# Fitting a minibinder to a restriction-modification specificity protein

How can a small protein grip a long, mostly helical surface where oily side chains lie among amides and charges? Covering hydrophobic groups is generally favorable, but a polar group that loses its water needs a new partner. That is the problem posed by our target, a bacterial type I restriction modification DNA specificity domain-containing protein.

Target sequence: MEQWKQYKLGELITLNSGGTPDKSNKSYWGGDIPWISAKFMYDDYLYSSELKISQEGLDNGSRLAPKGSILLLTRGSGLFNHIPVCYVMKDLAYNQDVKCIESNNKELVSTKFLFYWLMGNKNSIGAILETTGIGAGKIDTNRLKDIRISLPPKEYQQALIGFAESIMHKIELNRRINDNLKLIA

The binder has 68 residues and meets the target with two helices and their connecting loop.

Starting binder: DDEEDLSEEEKEERAKRFIEKAKQAKEEVDGLESEGLSSEELEGQNEKLQKMLDIVMADLKMILKLFQ

Predicted structure:
Amino acid sequence: MEQWKQYKLGELITLNSGGTPDKSNKSYWGGDIPWISAKFMYDDYLYSSELKISQEGLDNGSRLAPKGSILLLTRGSGLFNHIPVCYVMKDLAYNQDVKCIESNNKELVSTKFLFYWLMGNKNSIGAILETTGIGAGKIDTNRLKDIRISLPPKEYQQALIGFAESIMHKIELNRRINDNLKLIA
Amino acid sequence: DDEEDLSEEEKEERAKRFIEKAKQAKEEVDGLESEGLSSEELEGQNEKLQKMLDIVMADLKMILKLFQ
């Protein structure tokens, strides 16, 4: 069996910034592409957002996060309260305060394992949180890449993913059922 | 700190126990019913599920620390 091996997170990921299309250009806004900001990063799984952009907006001011990637909020005052980490369930765009993370070596570690690892290790991310000159929170990408991660063998990674997905899916199911009960009441 | 002196065999044993514990937790979760529960029961089940997730993630962090 392969031994557990230690890496810097930066050795295992690609990391990209998003953007905000010019808000005064109406042709950039309203289309079919969900556009993610901190406001929409409350769910563990992201399918859409109320605010959307067009393909022209994407091409001229933002970046696509593919299905199966991770979004991490790296700037904003809300970071002092919690650190949003979301799994992308549908191709979508994101703003400049958000980073898109993917595995750069899927034979070594899946992006989905990295998602659950990040969710379980928010304290390590919180430890590198900084304050900007204007008082907002910031996660420095170089310090993020220097966080150490020990990878289990792929078989262990798969076992963890199955457990975590079962729990999170049940929690989400219960929330949806409960929301329907509260609407009826 | 003294717990950092575990042998490689003891570290591997703990990793295997973590995986078995995670598999058992998955079976328990898969067996839980959601339909027909009241709002209070659904909230209570989610509190239990979150505690299970927190415990296993804490165990994972501890296992990962042993192999750093």

All structures and outcomes here are computed predictions, untested by experiment. Each step mutates the best design so far, called the incumbent, and its mutations carry forward only if the variant takes the incumbent's place.

## Step 1: S34F + L42F + L53M

In the binder's loop, Ser34 touches target Leu173 and hydrogen-bonds to Asn174. On helix 2, Leu42 meets target Asn174, Ile177 and Asn178, while Leu53 meets target Ile167. What does more bulk do?

Result: The variant is predicted to bind more weakly. Phe42 and Met53 reach additional target residues, but binder positions 34 and 43 lose their hydrogen bonds. The added contact may not repay that disturbance.

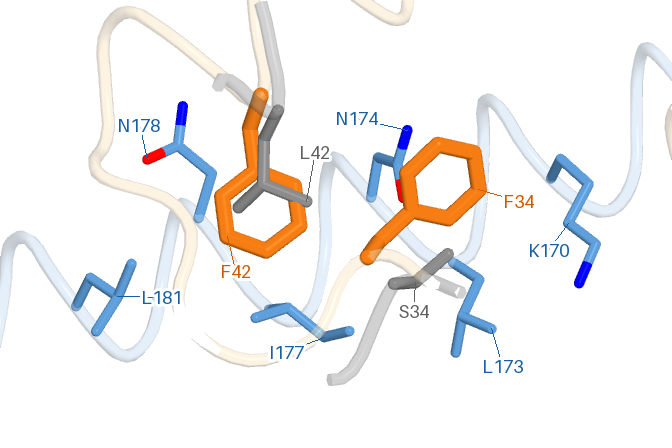
L42F and S34F near target Lys170, Asn174 and Leu181, with old side chains gray, new ones orange and target residues blue. Throughout, dashed lines are the polar contacts of just the one model drawn; the discussion ignores those that don't recur across predictions.

## Step 2: V29I + E43K

Val29 on binder helix 1 rests against target Ser166, Ile167 and Lys170. Glu43 on helix 2 hydrogen-bonds to target Asn178 and forms a salt bridge with Lys182. How do an extra carbon and a reversed charge fare?

Result: The pair is predicted to be neutral. Ile29 trades target Lys170 for Phe163, and Lys43 loses both polar interactions, suggesting that they are dispensable or compensated.

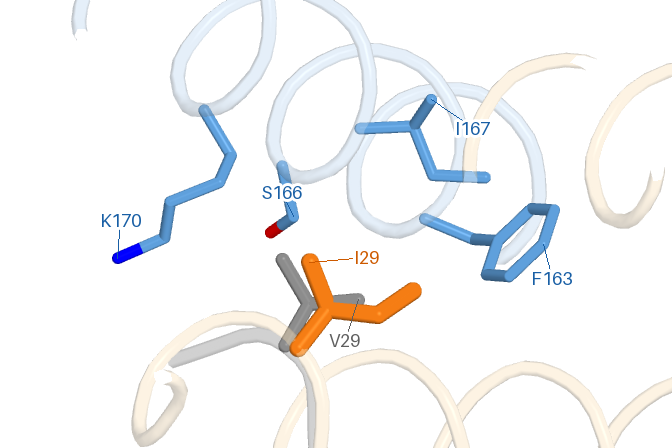
V29I beside target Phe163, Ser166, Ile167 and Lys170.

## Step 3: L37M + S39D + N46D

The binder's loop residue Leu37 grazes target Leu181. On helix 2, Ser39 hydrogen-bonds to target Asn178, and Asn46 to target Asn174 and the Ile171 backbone. What happens with methionine and two aspartates?

Result: Binding is predicted to be far weaker. Met37 remains peripheral, and neither aspartate keeps those hydrogen bonds. Aspartate lacks a donor group, so unsatisfied charge at the interface is a plausible cause.

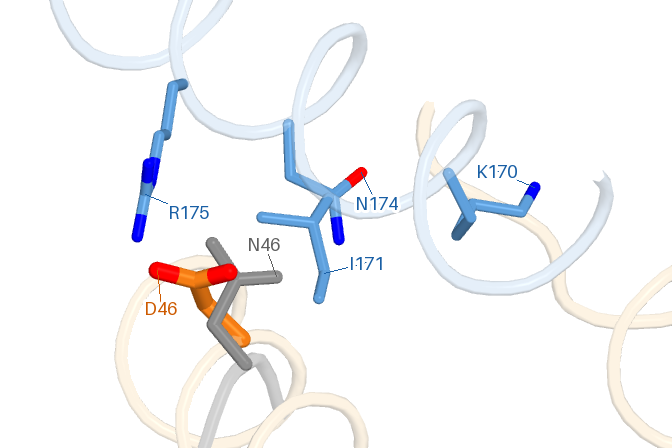
N46D near target Ile171, Asn174 and Arg175.

## Step 4: E12M + L60Y

Glu12 on binder helix 1 hydrogen-bonds to target Tyr156, and Leu60 on helix 2 contacts target Leu160. What comes of removing a charge and adding a ring?

Result: Predicted binding is essentially unchanged. Tyr60 reaches target Trp4, Phe113 and Pro152 and hydrogen-bonds to the Ser150 backbone, while Met12 loses the bond to target Tyr156. Gain and loss may cancel.

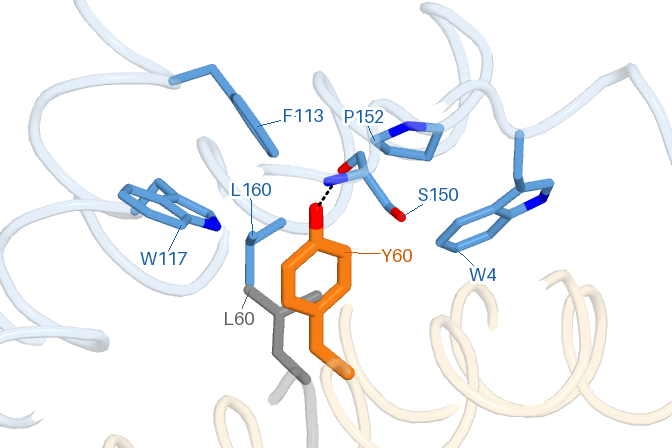
L60Y among target Trp4, Phe113, Ser150, Pro152 and Leu160.

## Step 5: I19W + D30E

On binder helix 1, Ile19 lies against target Tyr156 and Ala159, and Asp30 hydrogen-bonds to target Ser166. How does the site take larger side chains?

Result: These mutations are predicted to be neutral. Trp19 keeps only target Tyr156, Glu30 loses the hydrogen bond, and binder Leu64 leaves target Trp4. The contacts do not explain why this costs so little.

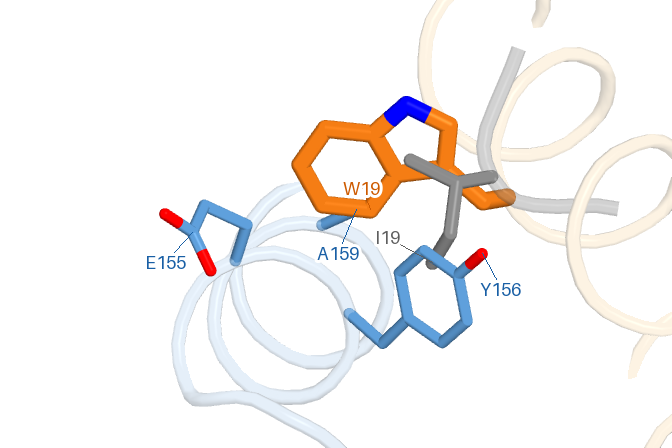
I19W beside target Glu155, Tyr156 and Ala159.

## Step 6: L53K + V56L + M57L

Midway along binder helix 2, Leu53, Val56 and Met57 touch target Ile167, Phe163 and Gly120, respectively. What do a lysine and two leucines make of this patch?

Result: The variant is expected to be a stronger binder and becomes the incumbent. Lys53 forms a salt bridge with target Asp44 while lying along Ile167 and Met168. Leu56 adds target Leu160 and Ala164, Leu57 meets target Tyr116 and Met119, and binder Lys23 pairs with target Glu155. Lysine's oily stem and charged tip seem suited here, though no mutation can claim sole credit.

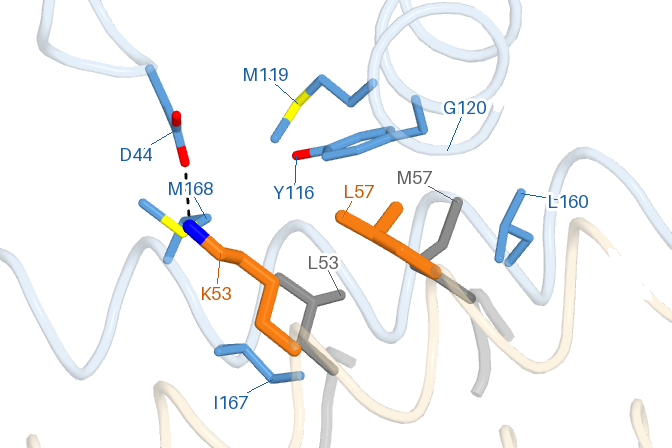
L53K and M57L near target Asp44, Tyr116, Met119 and Ile167.

## Step 7: L32I + S34T + L42F

In the binder's loop, the Leu32 backbone hydrogen-bonds to target Lys170, and Ser34 to target Asn174. Binder Leu42 sits against target Ile177 and its neighbors. What follows from branching the loop residues near the backbone and adding a ring?

Result: This design is predicted to bind worse. Ile32 keeps its backbone bond and Phe42 reaches target Leu181, but binder Thr34 and Glu43 lack their hydrogen bonds. The echo of step 1 suggests that this corner accommodates bulk poorly.

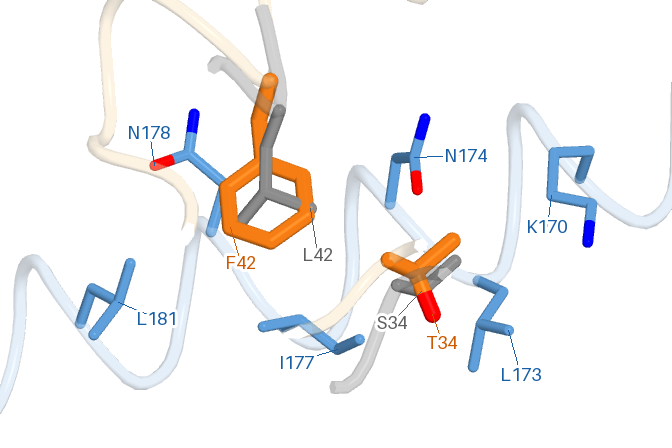
L42F and S34T near target Leu173, Asn174, Asn178 and Leu181.

## Step 8: A25G

Ala25 on binder helix 1 sets its methyl group against target Phe163. What if that group goes?

Result: The mutation is predicted to be beneficial and joins the incumbent. Gly25 hardly meets the ring, but binder Lys26 gains a hydrogen bond to target Ser166. Glycine usually destabilizes helices, yet here it may let the helix settle more favorably.

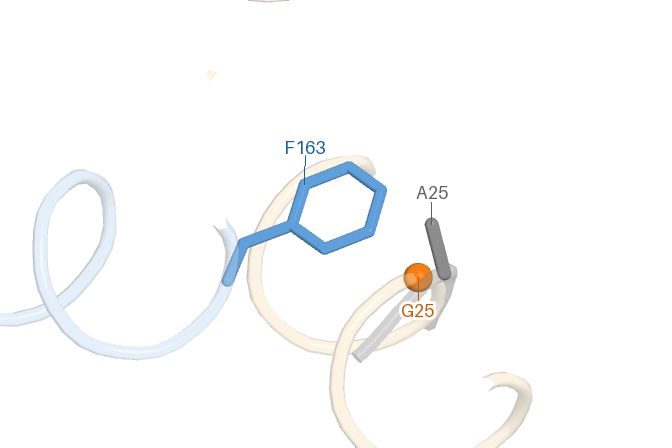
A25G beside target Phe163.

## Step 9: L42I + N46G + L57F

Along binder helix 2, Leu42 contacts target Asn174, Ile177 and Asn178; Asn46 bonds to target Ile171 and Asn174; and Leu57 covers target Tyr116, Met119 and Gly120. How does reshaping all three turn out?

Result: The combination is predicted to be deleterious. Ile42 and Phe57 keep the same partners, Gly46 makes no lasting contact, and binder Ala15, Leu60 and Leu64 lose some packing. A gap at position 46 may contribute.

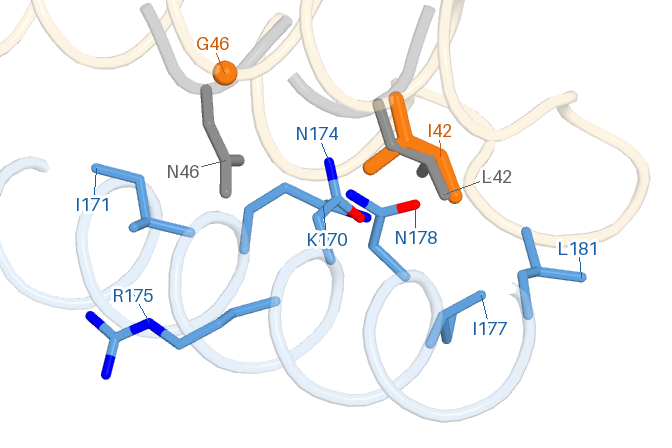
L42I and N46G near target Ile171, Asn174, Ile177 and Asn178.

## Step 10: E43Y + L49R + Q50M

On binder helix 2, Glu43 engages target Asn178 and Lys182, Leu49 nestles among target Ile167, Lys170 and Ile171, and Gln50 brushes target Ile171. What do tyrosine, arginine and methionine bring?

Result: The variant is predicted to bind far worse and cannot be reliably placed on the target. Arginine in an oily patch beside a lysine is a reasonable suspect, but there are no dependable contacts to confirm it.

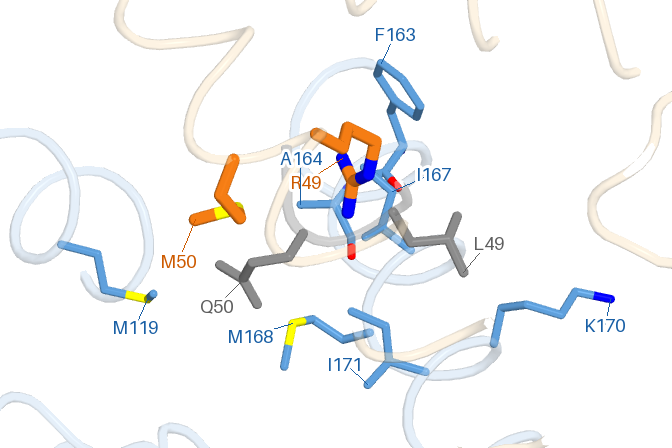
L49R and Q50M, overlaid on the incumbent's pose, near target Ile167, Lys170 and Ile171.

## Step 11: A15G + L60N

Ala15 on binder helix 1 touches target Trp4, and Leu60 on helix 2 touches target Phe113 and Leu160. What is the effect of making both less hydrophobic?

Result: The variant is predicted to bind about as well as the incumbent. Asn60 takes over from position 15 against target Trp4. Binder Ile19 and Met52 gain contacts while Leu56 and Leu64 lose some, perhaps an even trade.

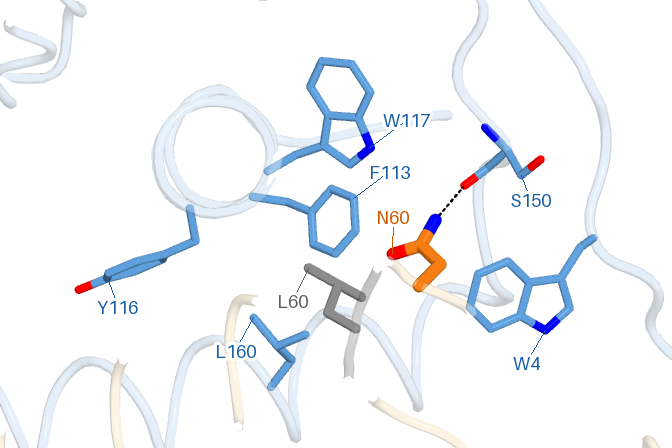
L60N near target Trp4, Phe113 and Leu160.

## Step 12: I63V

Late in binder helix 2, Ile63 leans on target Trp4. Does one carbon matter?

Result: The trim is predicted to be neutral. Val63 still reaches the ring, so the extra carbon appears unnecessary.

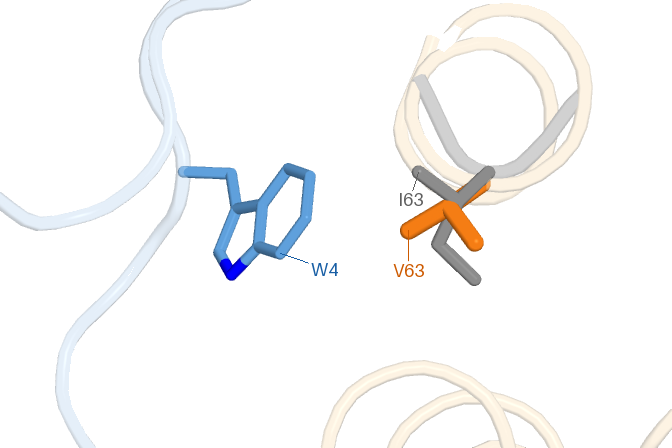
I63V beside target Trp4.

## Step 13: M52P

Met52, midway along binder helix 2, contacts target Phe163. How does proline do in its place?

Result: This variant is expected to be a weaker binder. Pro52 only skims target Phe163 and Ile167, although binder Ile19 gains target Glu155. Lacking a backbone NH, proline probably strains the helix as well as reducing packing.

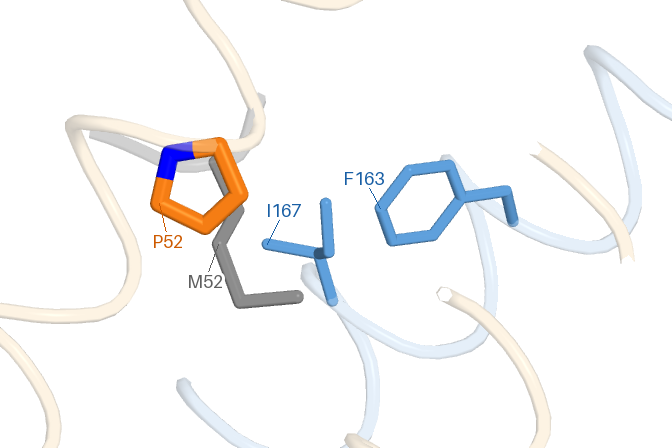
M52P near target Phe163 and Ile167.

## Step 14: K53Y + K61R

On binder helix 2, Lys53 pairs with target Asp44 across Met119, Ile167 and Met168, while Lys61 hovers near target Gly120. What changes with tyrosine and arginine?

Result: Predicted binding stays about level. Tyr53 hydrogen-bonds to target Asp44 and contacts Tyr116, Ile167 and Met168, and Arg61 settles on target Gly120. Tyrosine may do lysine's job, offering a nonpolar body with a polar tip.

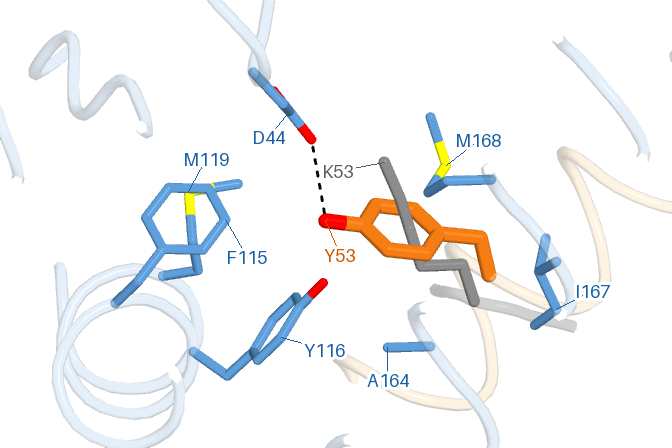
K53Y among target Asp44, Tyr116, Ile167 and Met168.

## Step 15: I19V + A22K + L64F

On binder helix 1, Ile19 meets target Tyr156 and Ala159, and Ala22 meets target Phe163. Leu64 on helix 2 touches target Trp4 and Pro152. What if the first shrinks and the others grow?

Result: Together they are predicted to be deleterious. Val19 keeps its partners, Lys22 adds target Ala159, and Phe64 shifts to target Trp117 and Ser150. Binder Ala15 loses target Trp4 and binder Lys53 loses target Ile167, hinting that bulk displaces the helices.

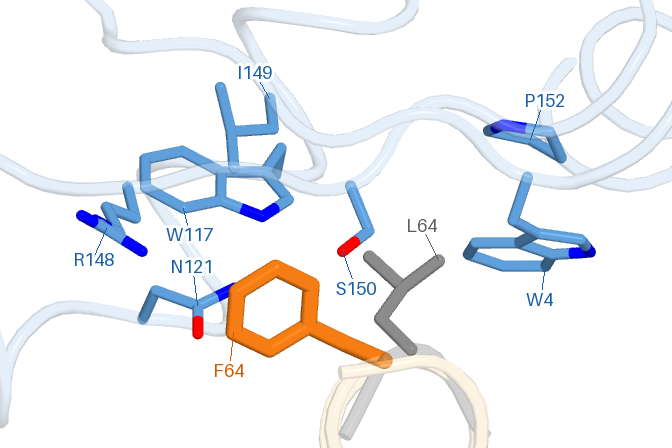
L64F near target Trp4, Trp117, Ser150 and Pro152.

## Step 16: L60N + L64S

Binder Leu60 contacts target Phe113 and Leu160, and Leu64, a turn further along helix 2, contacts target Trp4 and Pro152. How do two smaller, polar residues compare?

Result: The variant is predicted to bind more tightly and becomes the incumbent. Asn60 hydrogen-bonds to target Tyr156, which binder Phe18 and Ile63 now also touch, while Ser64 makes little contact. L60N formed no such bond in step 11, so its value probably depends on its neighbors.

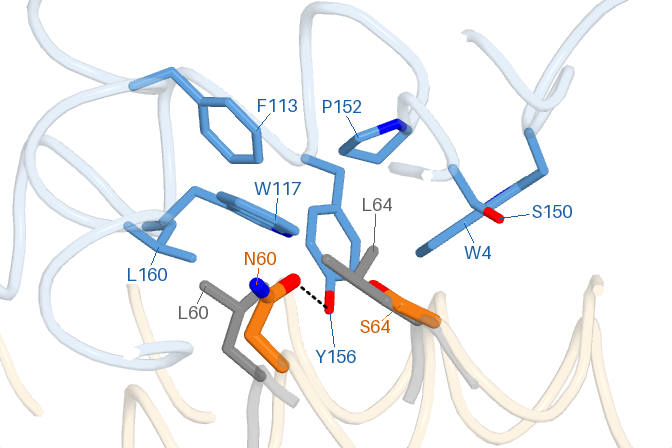
L60N and L64S near target Trp4, Ser150, Tyr156 and Leu160.

## Step 17: L42M + L56Q

On binder helix 2, Leu42 lies against target Asn174, Ile177 and Asn178, and Leu56 against target Phe163 and Ala164. What happens with methionine and glutamine?

Result: The design is expected to be a much weaker binder, with no trustworthy bound arrangement. Burying an amide beside target Phe163 could be costly, but L42M may share responsibility.

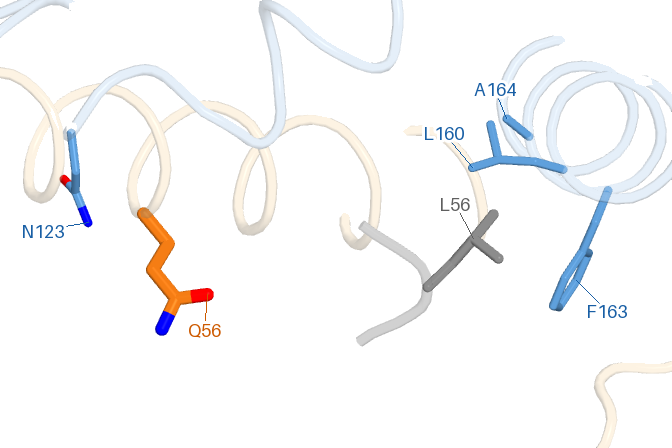
L56Q, overlaid on the incumbent's pose, near target Leu160, Phe163 and Ala164.

## Step 18: N46V

Asn46 on binder helix 2 hydrogen-bonds to target Asn174 and the Ile171 backbone. What does a nonpolar residue of similar size do?

Result: The swap is predicted to be neutral, so the incumbent stays. Val46 fits against target Ile171, Asn174 and Arg175, and binder Leu49 and Gln50 gain contacts. Packing can apparently replace these hydrogen bonds, something neither aspartate nor glycine supplied.

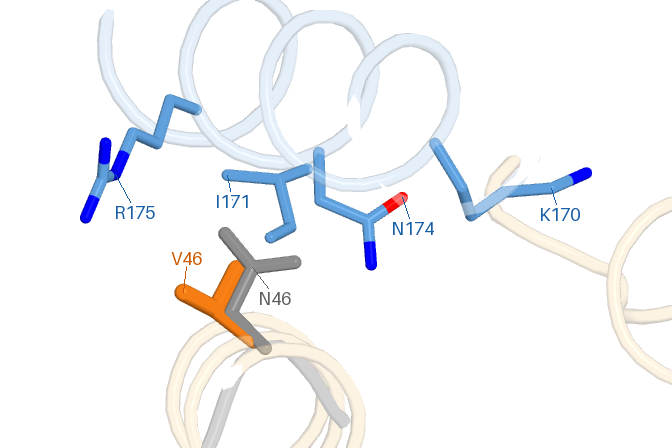
N46V beside target Ile171, Asn174 and Arg175.

## The final design

The best design carries A25G + L53K + V56L + M57L + L60N + L64S. It is predicted to bind far better than the starting binder, with a confidently modelled interface.

Final binder: DDEEDLSEEEKEERAKRFIEKAKQGKEEVDGLESEGLSSEELEGQNEKLQKMKDILLADNKMISKLFQ

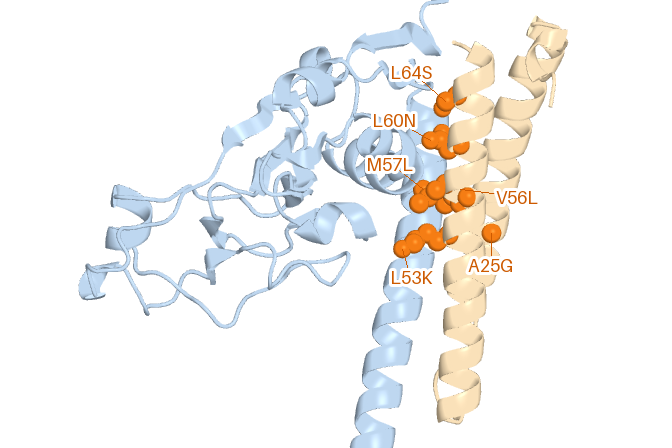
The final complex, with the target pale blue, the binder pale orange and side chains that differ from the start as orange spheres.

## What this target wants from a binder

The predictions favor a hydrophobic center, with binder Val29, Leu49, Met52 and Leu56 covering target Phe163, Ile167 and Ile171, and binder Leu57 covering target Tyr116 and Met119. Facing target Phe163, they favor glycine at binder position 25 and possibly a small residue at 22. Position 53 suits a long side chain whose polar tip reaches target Asp44, such as lysine or tyrosine.

At one end, the predictions favor binder Asn60 together with Ser64, with binder Phe18, Ile19 and Ile63 gathered around target Tyr156, and binder Ala15 and Phe67 against target Trp4. At the other, they favor keeping binder Ser34, Ser39 and Leu42 near target Asn174 and Asn178, with a compact, uncharged asparagine or valine at binder position 46.

They disfavor proline at binder position 52. Other choices to avoid, though tested only in combinations, are arginine at 49, glutamine at 56, aspartate at 39 or 46, glycine at 46, and added bulk at 34, 42 or 64. Throughout, the predictions appear to favor a good fit among neighboring residues over the reach of any one side chain.